User: What surface does this 68-residue minibinder cover on its target, a YbaK/aminoacyl-tRNA synthetase-associated domain-containing protein from Candidatus Doudnabacteria?

Target: MPIAKNLEKLLKTNKIKYEVVEHRKVYTAFDAAQTQDIKETEVAKAVLLKGKKTMYLAVLPASNNCDFKALAKLVDDKVSIAKEKDINQKLKTKVGLIAPFGTLFKIPVVLDKKLLKNKKINLPAGSYTESIKISIKDYLKLENPTQGSFAVKKT

Starting binder: DDDDEILSILYILYEQLQDRLQQAKSDDDIDDFEKAKKIRILRMMIAYVRQMIRIYRRRRAARRARRQ

The two are predicted to dock like this:
Amino acid sequence: MPIAKNLEKLLKTNKIKYEVVEHRKVYTAFDAAQTQDIKETEVAKAVLLKGKKTMYLAVLPASNNCDFKALAKLVDDKVSIAKEKDINQKLKTKVGLIAPFGTLFKIPVVLDKKLLKNKKINLPAGSYTESIKISIKDYLKLENPTQGSFAVKKT
Amino acid sequence: DDDDEILSILYILYEQLQDRLQQAKSDDDIDDFEKAKKIRILRMMIAYVRQMIRIYRRRRAARRARRQ
Repeated sequence: MPIAKNLEKLLKTNKIKYEVVEHRKVYTAFDAAQTQDIKETEVAKAVLLKGKKTMYLAVLPASNNCDFKALAKLVDDKVSIAKEKDINQKLKTKVGLIAPFGTLFKIPVVLDKKLLKNKKINLPAGSYTESIKISIKDYLKLENPTQGSFAVKKT
Repeated sequence: DDDDEILSILYILYEQLQDRLQQAKSDDDIDDFEKAKKIRILRMMIAYVRQMIRIYRRRRAARRARRQ
């Protein structure tokens, strides 16, 4: 299953260098990392947040969780996890497959600074069998996210 | 591989429980006693799913070692 066509078009139109990473069929970015021997610190995930003002796409290490109080302060909005139907219907994708590109969905991105420690990051791409690797510098140029610290260890 | 599909489902559930736990910790609109109970239940469920993940990872590893 190839990466999402709208993502491929976005990357090519903006001349973003990217590498496609093939893997077995998986349902989460974390599971993809486990099946491909990719460093977990390089793997990002996207969490769709519902706020009072708008929706937000929180982008953070796949091995971490969102601190919702930190997120609320960072975006100056009360936020909660968006429901699965919002992901399916509004983003037309599945849990675990959300490409962390707010430009695709007209949703602002909030990025956890832990991802900045990597030169390249591995991202879900709307595909069960393919993800992408791009430079953090190119990601920042494309998405221009609000940056902050909101990722915490999983229990 | 059946273990791969089971593990994928367990990781989805693990992610959902972790998200719910963090949201519960951040919820100042509920009573502190009810918040603590919700957090305790979610932690118990997470521990159970984590153990199931360990079990199926060991099964998959053992199966792959026998094939090689």

Reply: It covers a stretch running from the target's R24, Y27 and F30, past K45 and K154, to N65, F68 and I81. The binder's first helix makes most contacts, and its second adds a few. Every structure and binding outcome here is computed, and none is measured.

User: The binder's first-helix D19 rests against target I81, while its K25 grazes target K69 and T155. With D19->F and K25->R, does it hold on as well as before?

Reply: No, it is predicted to hold on less well. F19 meets target I81 and V95, and R25 hydrogen-bonds to T155, but the binder shifts and its E15 loses a salt bridge to target K45. The ring may fit awkwardly, though neither swap is isolated. The start remains the baseline.

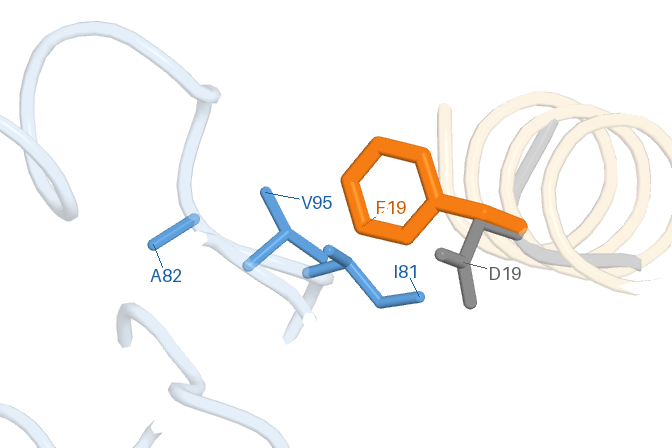
D19->F near target I81 and V95, the old binder overlaid on the new pose, with the old side chain gray, the new orange and target residues blue. Dashes in these pictures mark polar contacts in a single prediction; only those that persist from model to model count as bonds in the text.

User: First-helix Q22 lies against target N65 and F68, and second-helix R64 sits near the like-charged target R24. How would you classify Q22->F with R64->H?

Reply: As strongly affinity-reducing in the prediction. No reliable pose emerges, so contacts cannot show which swap is responsible.

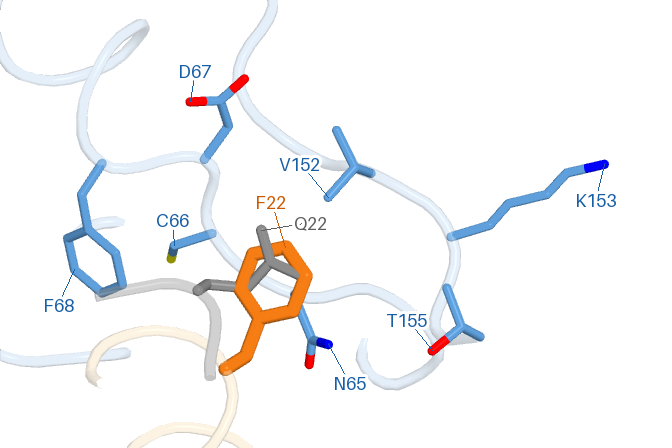
Q22->F with target N65, F68 and V152.

User: First-helix E15 forms salt bridges with target K45 and K154. Could E15->Q, together with D19->L beside target I81, boost binding?

Reply: No, predicted binding falls sharply, and the binder's placement is uncertain. Glutamine lacks the charge that pairs with those lysines, a plausible cause.

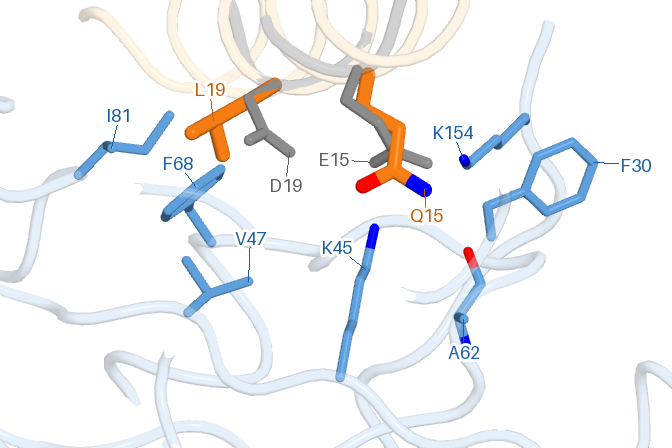
E15->Q and D19->L on the earlier pose, with target K45, K154 and I81.

User: In the second helix, R43 skims target T155 and R60 is near target R24. How is binding affected by R43->N with R60->K?

Reply: Negatively, the prediction says, with no dependable pose. The old contacts are too marginal to explain it.

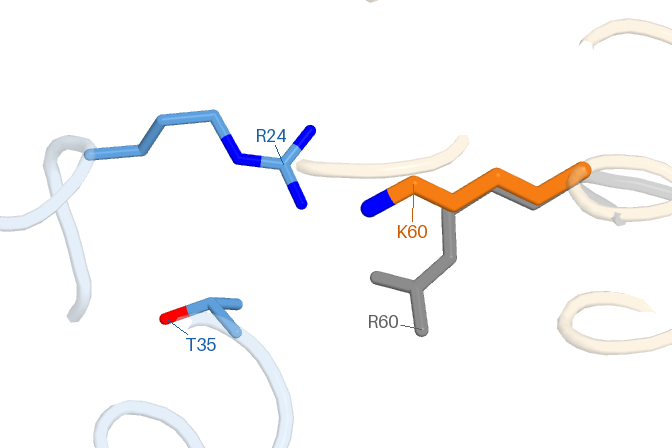
R60->K on the earlier pose, with target R24 and T35.

User: How does binding shift, if at all, with D19->L alone, next to target I81?

Reply: It is predicted to shift upward, making this variant the baseline. L19 touches target V47 as well as I81, and leucine probably suits that nonpolar patch better than a charged aspartate. This also points to E15->Q as the trouble in the earlier pair.

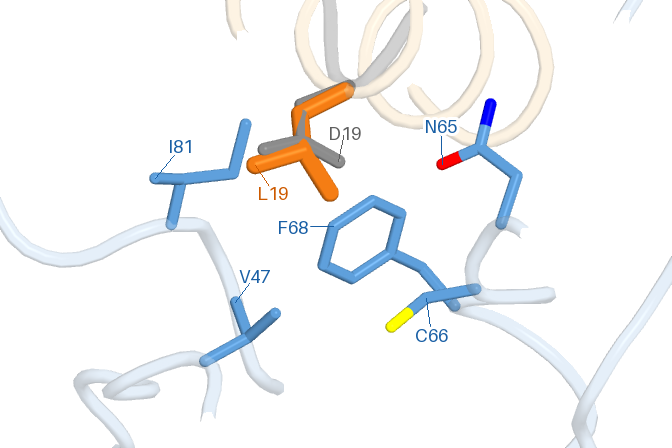
D19->L with target V47, F68 and I81.

User: E15 now leans on target F30 besides pairing with both lysines. Does the E15->Y variant hold on as well?

Reply: No, its predicted hold is far weaker, and no convincing pose is found. Tyrosine is bulkier and uncharged, so it presumably cannot replace the salt bridges.

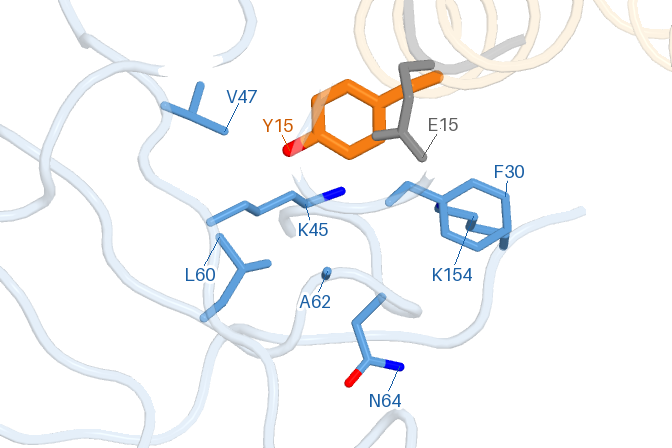
E15->Y on the earlier pose, with target F30, K45 and K154.

User: First-helix R20 only brushes target I81. How would you classify R20->L?

Reply: Neutral, as modelled. Leucine stays just as peripheral, so this side chain probably matters little. The baseline keeps R20.

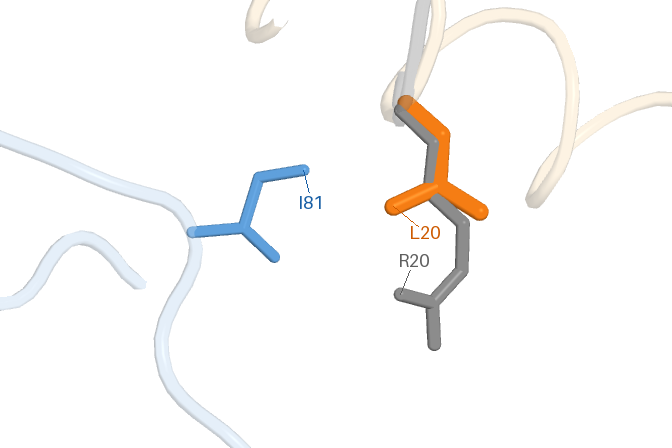
R20->L with target I81.

User: Could E15->A, at the position touching target F30, K45 and K154, boost binding?

Reply: No, a large loss is predicted, without a trustworthy pose. Alanine is too small to crowd anything, which suggests the missing acid is what matters.

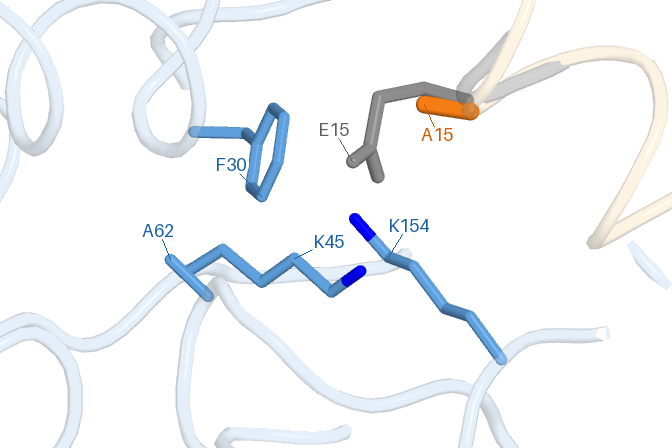
E15->A on the earlier pose, with target F30, K45 and K154.

User: First-helix Y14 hydrogen-bonds to the backbone of target T155. How is binding affected by Y14->L?

Reply: It isn't, really, in the prediction. L14 makes no lasting contact, while the binder's I9 and I12 gain packing on target Y27 and V95. The hydrogen bond seems dispensable or compensated. The baseline keeps Y14.

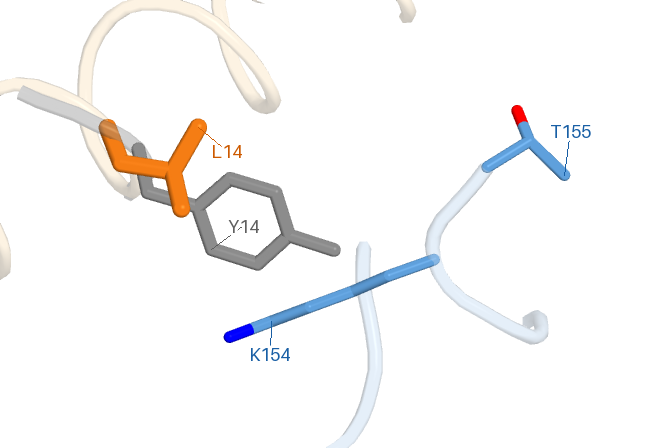
Y14->L with target K154 and T155.

User: Q22 sits against target N65, C66 and F68. How does binding shift with Q22->L?

Reply: Predicted binding shifts steeply downward. L22 keeps N65 and F68 but loses C66, and the binder's Q18 loses a backbone hydrogen bond with N65. Glutamine's polar tip may suit this partly polar loop better, though those changes seem small for such a drop.

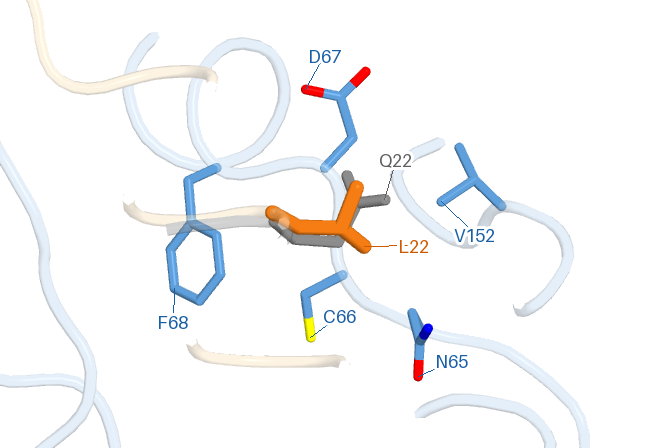
Q22->L with target N65, C66 and F68.

User: S26, late in the first helix, grazes target F68 and K69. Does the S26->R variant hold on as well?

Reply: No, it is expected to hold on much less well. R26 reaches F68, but the binder's L19 loses target V47. A long, positive side chain near target K69 may unsettle the helix.

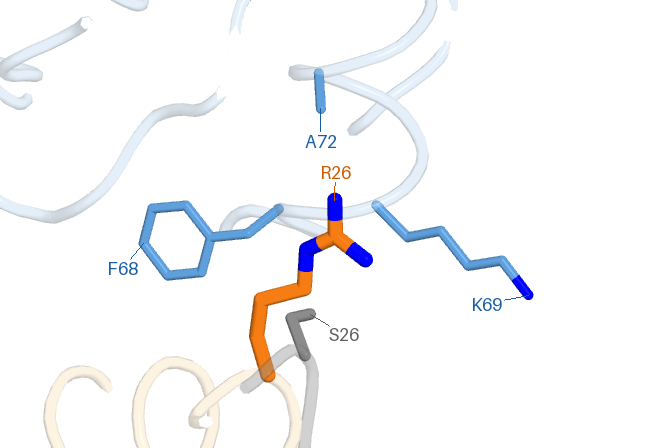
S26->R with target F68, K69 and A72.

User: First-helix S8 hydrogen-bonds to target R24 and D31 and touches Y27, while L19 contacts target V47 and I81. How would you classify S8->N with L19->F?

Reply: As heavily affinity-reducing, by prediction. N8 keeps only the R24 bond, and F19 trades V47 for V95. The binder moves, breaking its D4 salt bridge to target R24. Both variants with F19 shift, hinting at an oversized ring, but S8->N may contribute.

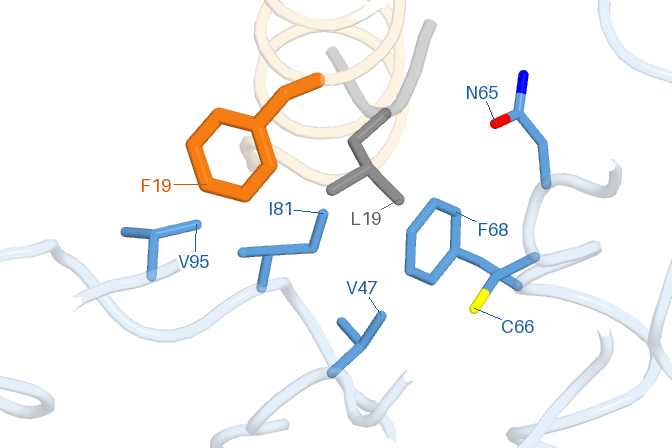
L19->F with target V47, I81 and V95.

User: First-helix I12 touches target Y27, and second-helix R57 hydrogen-bonds to target Q34. Could I12->L with R57->L boost binding?

Reply: Yes, a boost is predicted, and both swaps enter the baseline. L12 contacts target Y27, T28 and V95, while L57 has no stable target contact. Leucine's shape may fill that patch better, but the credit cannot be divided.

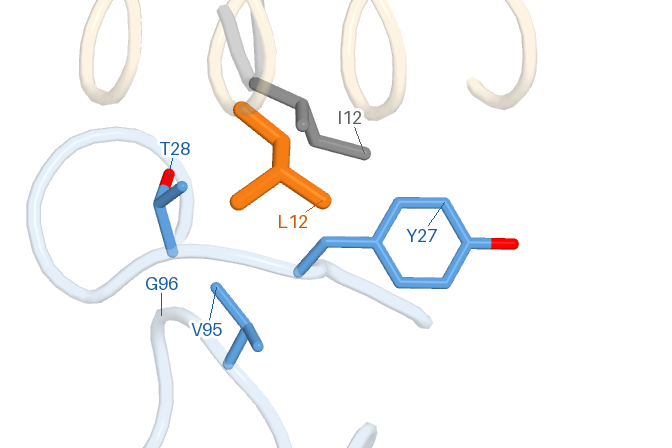
I12->L with target Y27, T28 and V95.

User: L19 now contacts target V47, C66 and I81, and Q22 contacts target N65, C66 and F68. How is binding affected by L19->T with Q22->W?

Reply: Very negatively, as computed. T19 retains only I81, and W22 exchanges C66 for V152. Threonine probably underfills its patch and tryptophan may be too bulky; either could be responsible.

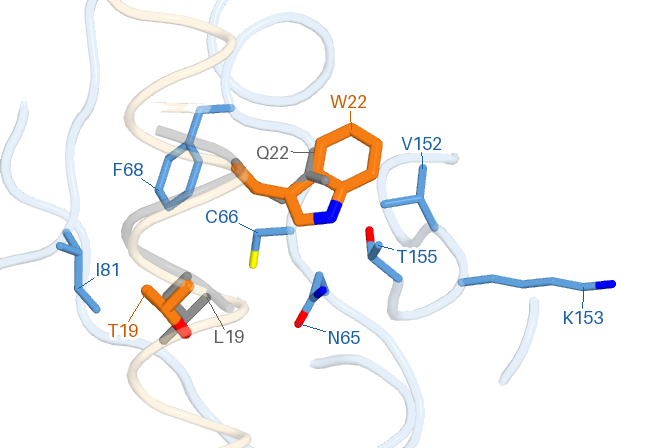
L19->T and Q22->W with target F68, I81 and V152.

User: L12 lies on target Y27, T28 and V95, and E15 pairs with target K45 and K154. How does binding shift with L12->F and E15->R?

Reply: Far downward in the prediction, with no credible pose. Arginine puts a positive charge by two lysines, which likely repels them. The ring's own effect is unknown.

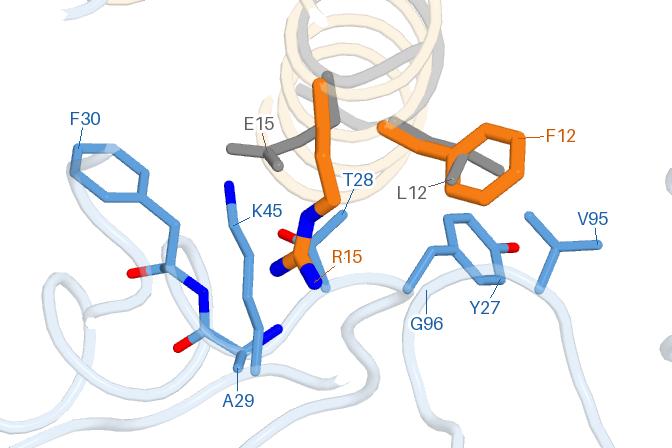
L12->F and E15->R on the earlier pose, with target Y27, K45 and V95.

User: Beside the lysine-paired E15, the binder's Q16 just reaches target V95. Does the variant with E15->Q and Q16->L hold on as well?

Reply: No, the modelled hold is much weaker and the pose unresolved. Losing the charge at 15 could again account for it, leaving Q16->L unjudged.

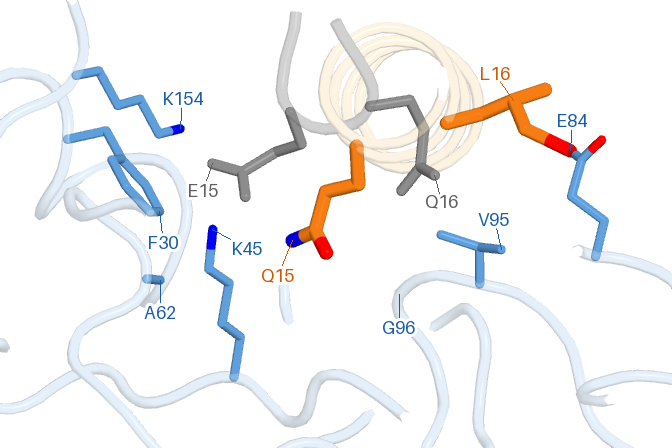
E15->Q and Q16->L with target K45, V95 and K154.

User: How would you classify E15->D with L19->D, changing the partner of target K45 and K154 and that of V47, C66 and I81?

Reply: As affinity-reducing in the prediction, though less so than the other variants at 15. D15 keeps both salt bridges, probably softening the loss. D19 hydrogen-bonds to target N65 and touches I81 but gives up V47 and C66. That lost packing may be the cost, although the shorter acid at 15 could contribute.

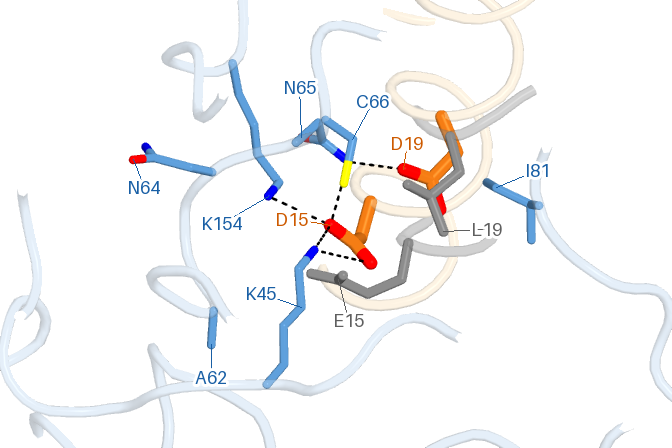
E15->D and L19->D with target K45, N65, I81 and K154.

User: D28, in the loop between the binder's helices, hardly reaches target K69. Could D28->E boost binding?

Reply: No, predicted binding drops greatly. E28 has no consistent target contact, the binder moves, and its D4 and E5 lose bonds to target R24 and Y27. Local contacts don't explain this; aspartate might help shape the loop.

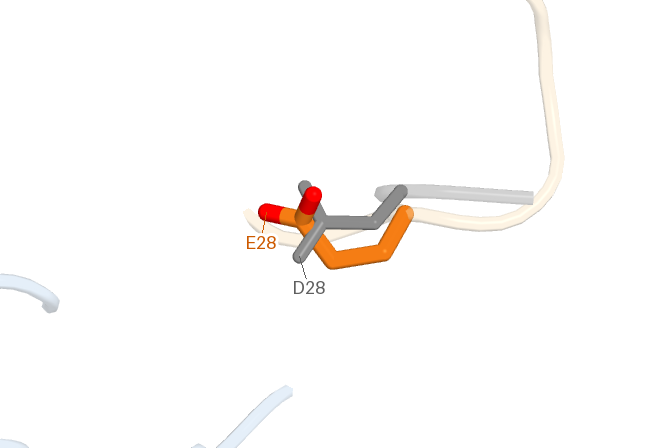
D28->E, the old binder overlaid on the new pose, with no target residue near enough to draw.

User: First-helix E5 hydrogen-bonds to target Y27 and packs against it. How is binding affected by E5->K?

Reply: Hardly at all, as predicted. K5 forms no persistent contact, so this edge interaction seems optional. The baseline keeps E5.

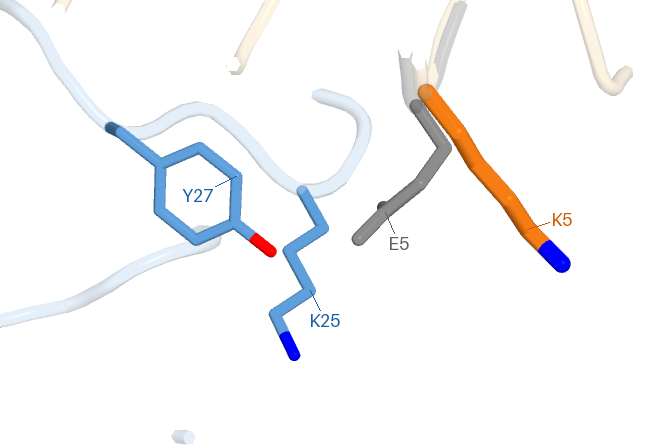
E5->K with target K25 and Y27.

User: Which design comes out best overall?

Reply: The one carrying D19->L, I12->L and R57->L, which has a confidently modelled interface and is predicted to bind far better than the start.

Final binder: DDDDEILSILYLLYEQLQLRLQQAKSDDDIDDFEKAKKIRILRMMIAYVRQMIRIYLRRRAARRARRQ

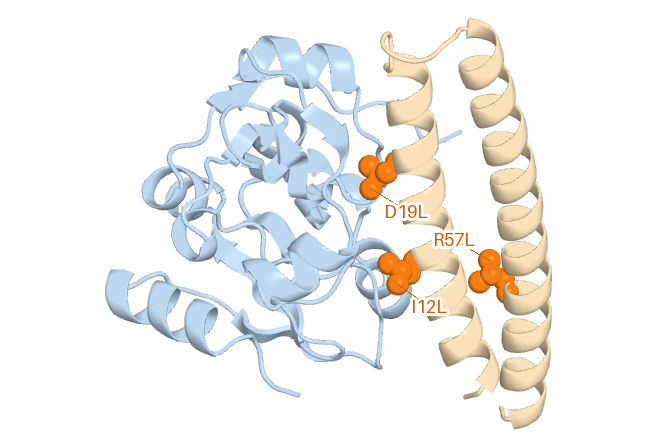
The final complex, target pale blue and binder pale orange, with side chains that differ from the start as orange spheres.

User: What does this target want from a binder?

Reply: The predictions favor an acid at binder position 15, preferably glutamate, facing target K45 and K154. They favor leucine at 19 against target V47, C66 and I81, and glutamine at 22 by target N65 and F68. Leucine at 12, on target Y27, T28 and V95, is favored in combination with L57. The binder's S8, Y11, Q18 and Q23 also line the interface, though none is varied alone, while positions 5, 14 and 20 each tolerate the swap tried.

They disfavor neutral or positive residues at 15 and hydrophobic replacements at 22, and, more tentatively, a ring or short polar side chain at 19. Arginine at 26 and glutamate at 28 also fare badly in the models, so even positions that scarcely touch the target deserve care.